The starting design was a 70-residue helical minibinder, modelled against a histidine kinase/HSP90-like ATPase domain-containing protein from Sphingobacteriaceae.

Target sequence: MHTRYSGKYFTFINVSTALTSSLKQVLEYIEENLADFAYAEDIYFKTKAIITELLTNGFKHAGAETVNISIDIDPQYITIVKTDYGIPFPLVVSGSPQGTKTMLSYDIMHHLYAINLNARQVKFLVEDIIGDETDIKGVGEHFGLLIITKCSEEFIYDFDEASKLNTFTAKVKLPPPAHV

Starting binder sequence: MLSEEEKFFSDIFALFKVIDDDDADDDDFFRARSALDNGDDDDGFVESILSSSSSDEIENFFSIFSNIFL

Nothing was measured in a lab: the structures were predicted, and every effect was called from the model's assessment of the interface.

The binder lay against a largely helical face of the target. On its first helix, Phe8 and Ile12 touched target Phe143, while Phe16 and Ile19 rested on target Phe45. The second helix set Phe29 against target Leu19, Thr20 and Thr52, and paired Arg33 and Asp37 with target Glu53 and Lys60. On the fourth, Ile64 and Ile68 met target Phe45, and Phe69 reached target His110. This design was the first baseline.

The first candidate changed alanine 24 to serine and asparagine 67 to lysine. Ala24, in a loop, had grazed target Thr20, and Asn67 had hydrogen-bonded to target Asp42. Computed binding went up, and this became the baseline. Neither new residue held a steady contact, but the pose shifted, bringing binder Phe8 onto target Ile147 and binder Phe16 onto target Lys48. A lysine may suit the acidic patch around target Asp42, though neither mutation could be credited alone.

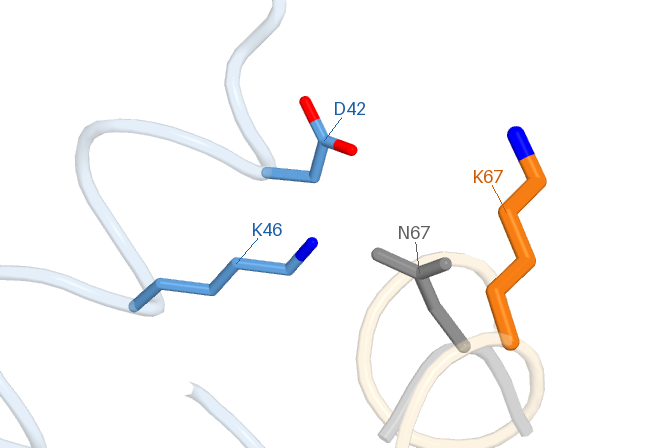
Asparagine 67 to lysine near target Asp42 and Lys46, with the old side chain gray, the new one orange and target residues blue. In every panel, a dashed line is a polar contact in that particular model; only those that persist from model to model count as bonds in the text.

Next, isoleucine 12, aspartate 21 and asparagine 60 each went to alanine, and arginine 33 to leucine. Ile12 and Asp21 had brushed target Ile147 and Lys24, respectively. Asn60 had hydrogen-bonded to target Glu41, and Arg33 had formed a salt bridge with target Glu53 while touching target Thr56. By the model, this candidate was far less likely to bind. It had no reliable pose, so there were no new contacts to read; stripping several interactions at once may have been too much.

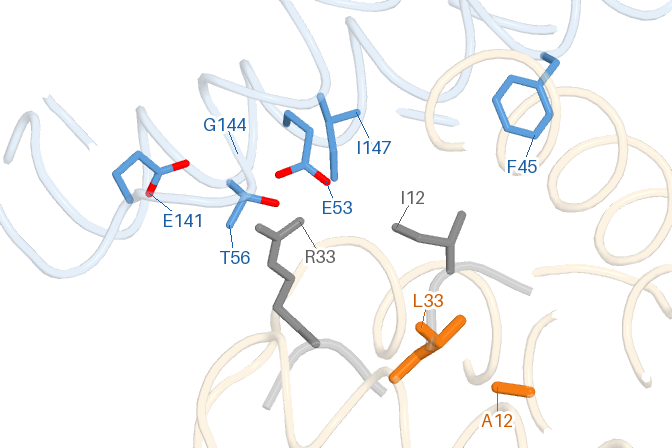
Arginine 33 to leucine and isoleucine 12 to alanine, overlaid on the baseline pose near target Phe45, Glu53, Thr56 and Ile147.

Another candidate took aspartate 20 to tryptophan and isoleucine 64 to lysine. Asp20 had made a salt bridge with target Lys48, and Ile64 had lain against target Glu41, Asp42 and Phe45. Computed binding fell sharply. Trp20 reached target Glu41 and Phe45, and Lys64 formed salt bridges with both target acids but left Phe45. These new contacts apparently could not replace the original charge pair and hydrophobic packing.

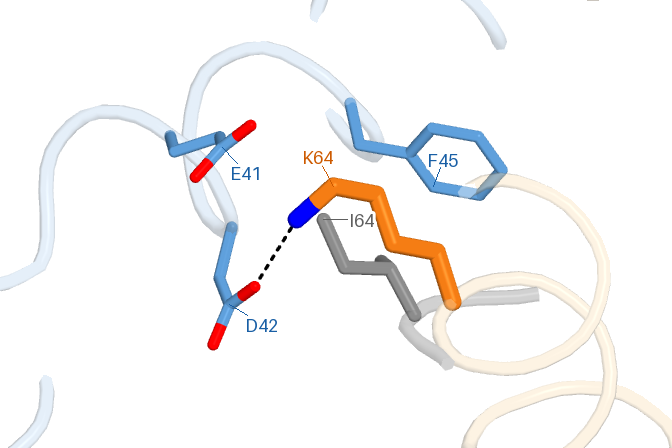
Isoleucine 64 to lysine beside target Glu41, Asp42 and Phe45.

Aspartate 37 to histidine was then tried alone, at the second-helix position that paired with target Lys60. The model rated binding much less likely and could not place the binder with confidence. In this background, the salt bridge may have been needed to hold the helix in position.

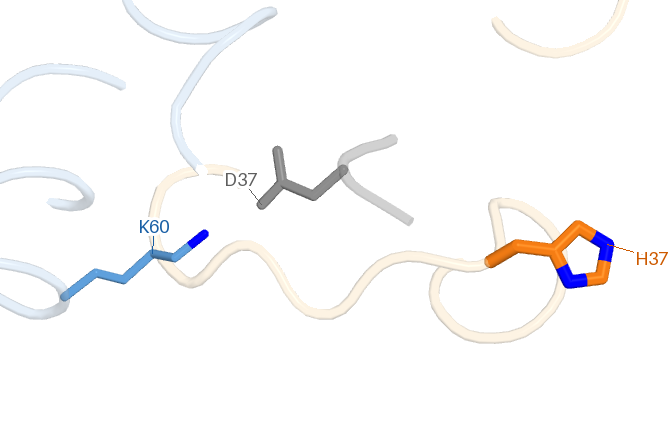
Aspartate 37 to histidine, overlaid on the baseline pose beside target Lys60.

Aspartate 20 to serine came with leucine 70 to phenylalanine. Asp20 had paired with target Lys48, and the terminal Leu70 had rested on target Met109. Computed binding dropped steeply, with no dependable pose. Losing the charge at position 20 was a plausible cause, but the bulkier terminus could also have contributed.

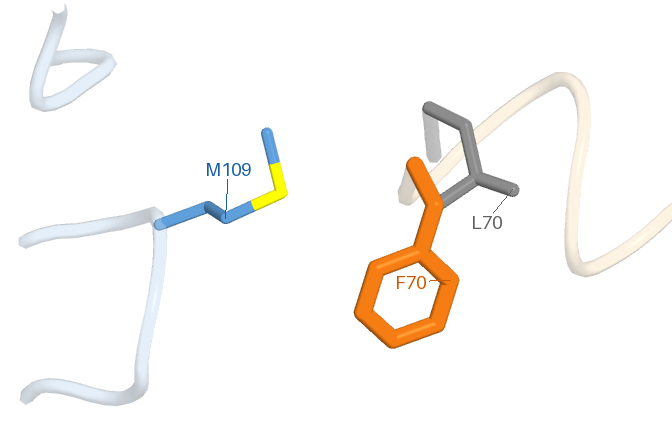
Leucine 70 to phenylalanine next to target Met109.

The following candidate combined leucine 2 to lysine, aspartate 11 to asparagine, isoleucine 12 to methionine and aspartate 37 to histidine. Leu2 and Asp11 had no steady target contact, Ile12 had grazed target Ile147, and Asp37 had paired with target Lys60. The model found it more likely to bind, and it became the baseline. Lys2 and Asn11 stayed clear of the target, while Met12 reached target Phe45. His37 hydrogen-bonded to target Glu53 and touched target Phe143, and binder Leu36 gained target Ile147. Since His37 alone had fared badly, its effect depended on its companions, perhaps on the longer, flexible methionine settling into the hydrophobic core.

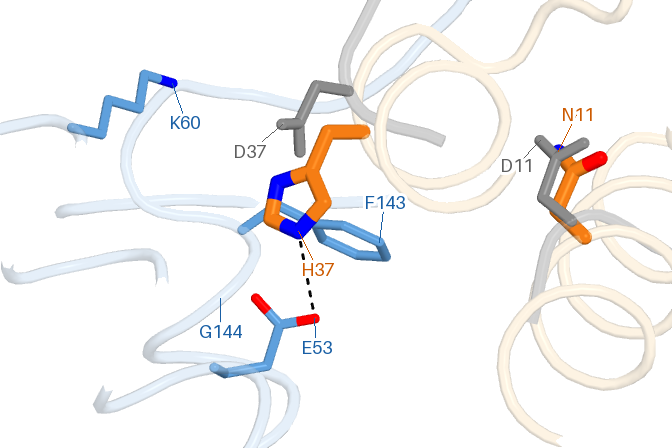
Aspartate 37 to histidine and aspartate 11 to asparagine, with target Glu53, Lys60, Phe143 and Gly144.

Then came methionine 12 to phenylalanine, histidine 37 to tyrosine, asparagine 60 to leucine and phenylalanine 62 to lysine. Met12 had touched target Phe45, His37 target Glu53 and Phe143, and Asn60 target Glu41; Phe62 had no steady partner. Computed binding went down. Phe12 added target Ala49 and Ile147, and Tyr37 added a hydrogen bond to the backbone of target Gly144. Leu60 and Lys62 made no lasting contact, and binder Leu36 lost target Ile147, possibly displaced by the larger rings.

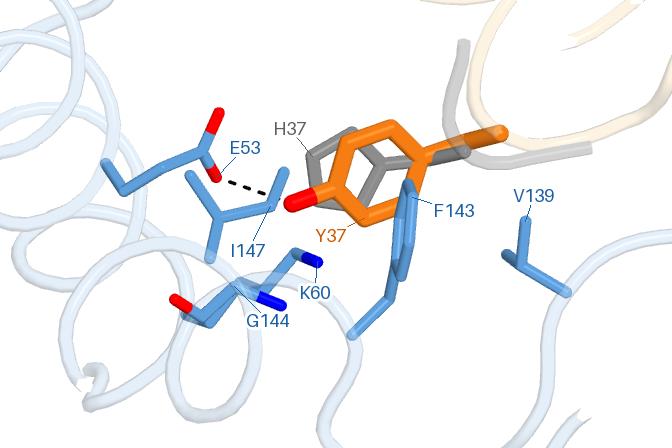
Histidine 37 to tyrosine among target Glu53, Lys60, Phe143, Gly144 and Ile147.

Histidine 37 to tyrosine was also run by itself, replacing the ring that met target Glu53 and Phe143. This candidate was less likely to bind, by the model. Tyr37 kept both partners and again bonded to the target Gly144 backbone, but binder Met12 came off target Phe45 and binder Leu36 off target Ile147. The extra hydrogen bond seemed to come at the cost of hydrophobic packing.

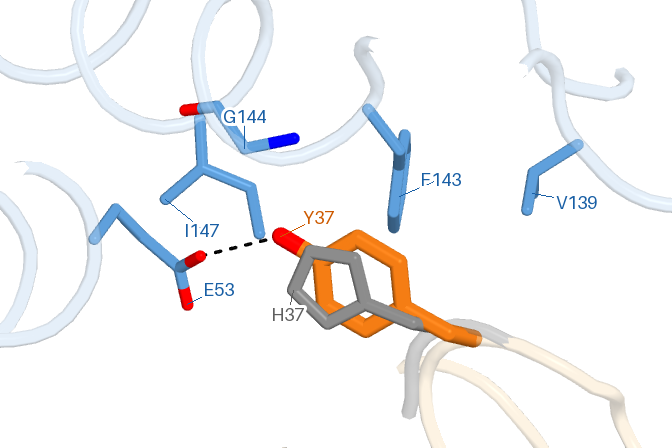
Histidine 37 to tyrosine near target Glu53, Phe143, Gly144 and Ile147.

Arginine 33 to leucine was next, as a single mutation. In this baseline, Arg33 lay on target Thr56, close to the like charge of target Lys60. Computed binding rose, and the candidate became the baseline. Leu33 kept the Thr56 contact, and binder His37 gained a hydrogen bond to target Lys60 while leaving target Phe143. Binder Glu4 also bonded to the backbone of target Gly138. Leucine probably relieved charge repulsion, whereas in the earlier candidate carrying it, the arginine it replaced had still been paired with target Glu53.

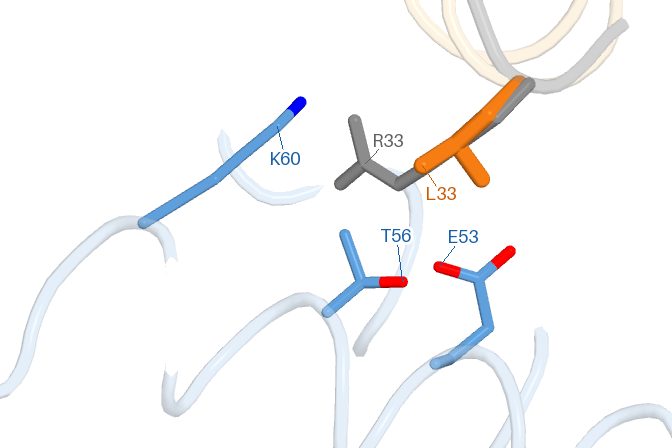
Arginine 33 to leucine beside target Glu53, Thr56 and Lys60.

Asparagine 60 to histidine altered the fourth-helix residue that hydrogen-bonded to target Glu41. Computed binding was essentially unchanged, and the baseline stayed. His60 made the same bond, suggesting that either donor served.

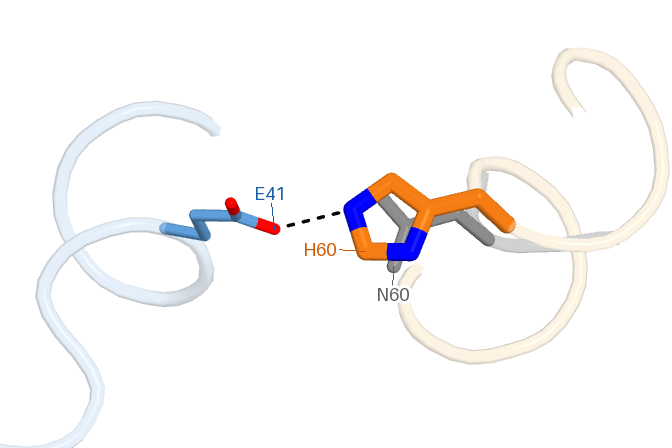
Asparagine 60 to histidine next to target Glu41.

That mutation was then joined by phenylalanine 8 to tyrosine, aspartate 20 to glutamine and phenylalanine 69 to lysine. Phe8 had lain on target Phe143 and Ile147, Asp20 had paired with target Lys48, and Asn60 with target Glu41. Phe69 had nestled among target Phe45, His110, Ile147 and Lys150. The model judged this candidate far less likely to bind. The pose moved, Tyr8 and Lys69 had no steady contacts, and Gln20 only grazed target Lys48, though His60 still touched target Glu41. Putting polar groups into hydrophobic sites while removing a salt bridge was the likely cost.

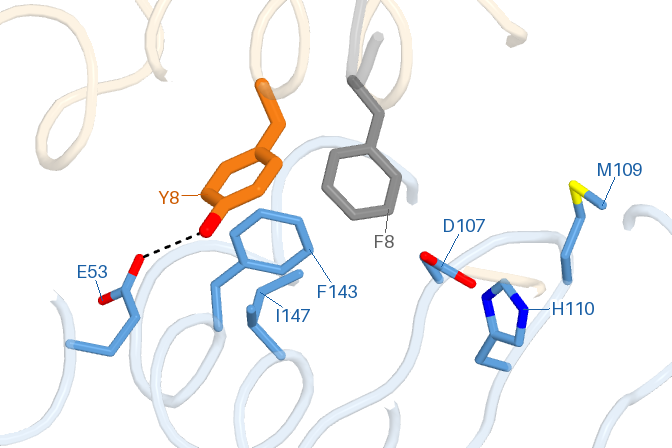
Phenylalanine 8 to tyrosine, with target Met109, His110, Phe143 and Ile147.

Another candidate carried glutamate 4 to leucine, leucine 15 to phenylalanine, phenylalanine 16 to leucine and aspartate 21 to asparagine. Glu4 had met target Ile108 and Gly138, and Phe16 had covered target Phe45, Lys48 and Ala49. Leu15 and Asp21 had only skimmed target Thr52 and Lys24, respectively. Computed binding went far down, and no credible pose emerged. Losing the Phe16 ring or the Glu4 hydrogen bond could have mattered, but the effects could not be separated.

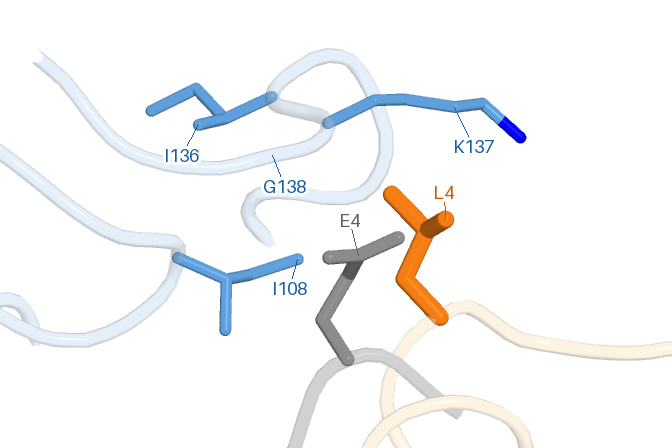
Glutamate 4 to leucine, overlaid on the baseline pose near target Ile108, Lys137 and Gly138.

Phenylalanine 30 to leucine was paired with asparagine 60 to tyrosine. Phe30 had touched target Ser16 and Leu19, and Asn60 had bonded to target Glu41. The likelihood of binding held level in the model, so neither mutation was kept. Leu30 retained only Ser16, and Tyr60 leaned on Glu41 without the hydrogen bond. Both positions appeared tolerant.

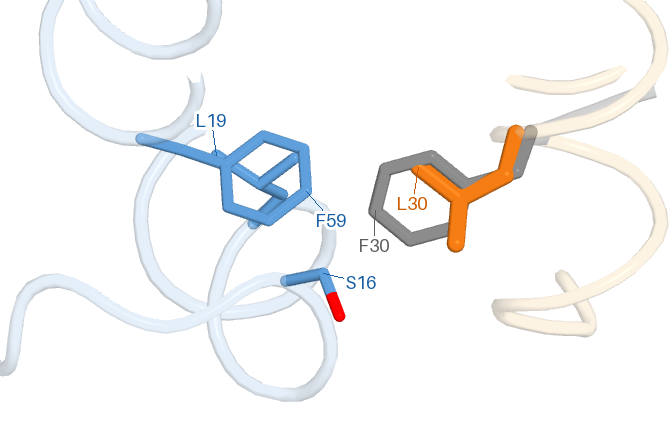
Phenylalanine 30 to leucine near target Ser16, Leu19 and Phe59.

Methionine 12 to tyrosine and phenylalanine 29 to tryptophan followed. Met12 had rested on target Phe45, and Phe29 on target Leu19, Thr20 and Thr52. Binding became far less likely, by the model. Tyr12 left Phe45 for target Phe143 and Ile147 and a hydrogen bond to target Glu53. Trp29 bonded to Thr20 and traded Thr52 for target Leu23. Binder Phe30 and Leu36 each lost a hydrophobic partner, suggesting that the bulkier residues unseated the second helix.

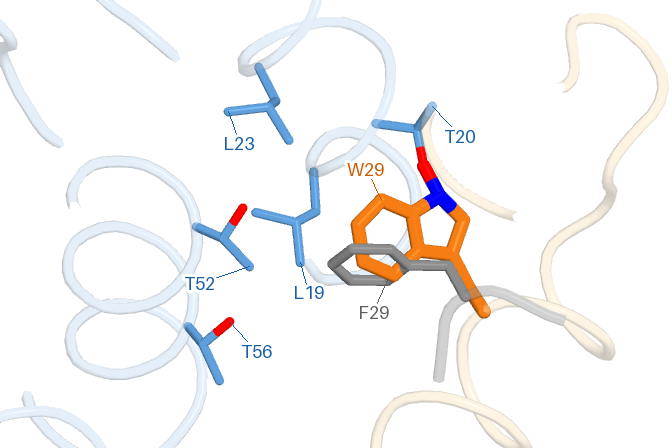
Phenylalanine 29 to tryptophan among target Leu19, Thr20, Leu23 and Thr52.

The next mutations were glutamate 5 to threonine and aspartate 26 to serine. Glu5 had touched target Met109, and Asp26 had hydrogen-bonded to target Thr20. Computed binding stayed about the same, as did the baseline. Thr5 still met Met109, while Ser26 only brushed target Ser16 and Thr17. Neither acidic group seemed essential.

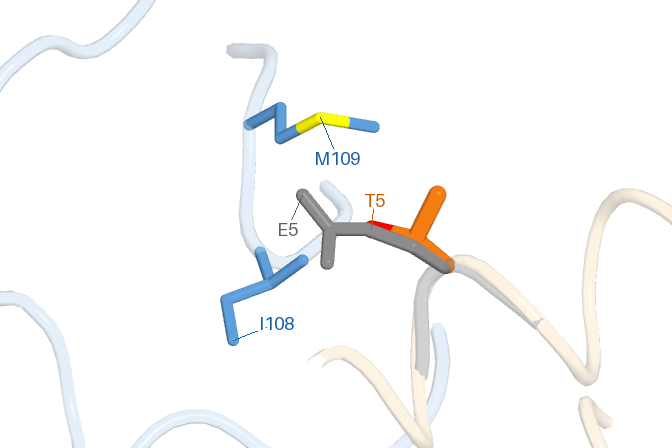
Glutamate 5 to threonine beside target Ile108 and Met109.

Phenylalanine 29 to methionine was tried with leucine 36 to asparagine. Phe29 had sat against target Leu19, Thr20 and Thr52, and Leu36 against target Phe143 and Ile147. There was a large fall in computed binding. Met29 kept only Thr20, the polar Asn36 made just glancing contacts, and binder Leu33 came off target Thr56. The second helix had probably lost too much of its hydrophobic footing.

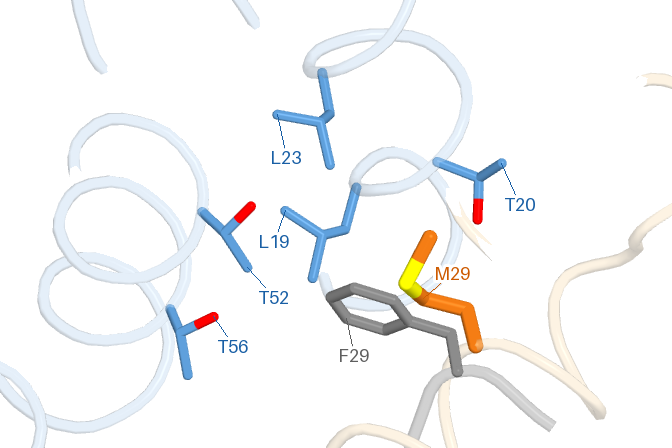
Phenylalanine 29 to methionine among target Leu19, Thr20, Thr52 and Thr56.

The best design overall was the baseline set by arginine 33 to leucine, which also carried Lys2, Asn11, Met12, Ser24, His37 and Lys67. By the model, it was far more likely to bind than the starting design. Its interface was confidently predicted, and binder Lys67 now formed a salt bridge with target Asp42.

Final binder sequence: MKSEEEKFFSNMFALFKVIDDDDSDDDDFFRALSALHNGDDDDGFVESILSSSSSDEIENFFSIFSKIFL

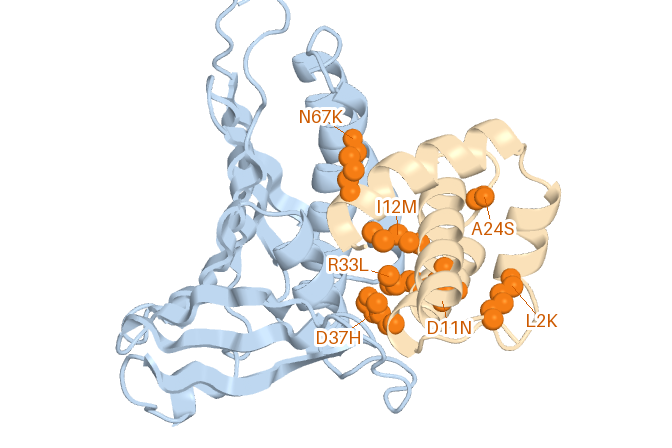
The final complex, with the target pale blue, the binder pale orange and side chains that differ from the start as orange spheres.

The predictions favored hydrophobic cover across the middle of this face. Binder Met12, Phe16, Phe61, Ile64, Phe65, Ile68 and Phe69 surrounded target Phe45, while binder Phe8 and Leu36 covered target Phe143 and Ile147. Binder Phe29 fitted against target Leu19, Thr20 and Thr52, and a neutral leucine at 33 suited target Thr56 beside Lys60. Around that core, the model favored an acid at 20 facing target Lys48, a lysine at 67 near target Asp42, and a histidine at 37 between target Glu53 and Lys60, though the histidine helped only in combination. Binder positions 5, 26, 30 and 60 tolerated substitution.

The predictions disfavored tyrosine at 37 and, in the later baseline, arginine at 33. Computed binding also fell in candidates that removed Asp20, put aromatics at 12, replaced Phe16 or Phe29, or introduced polar groups at 8, 36, 64 or 69, although those mutations were never tested alone. New hydrogen bonds and salt bridges repeatedly failed to make up for disturbed hydrophobic packing.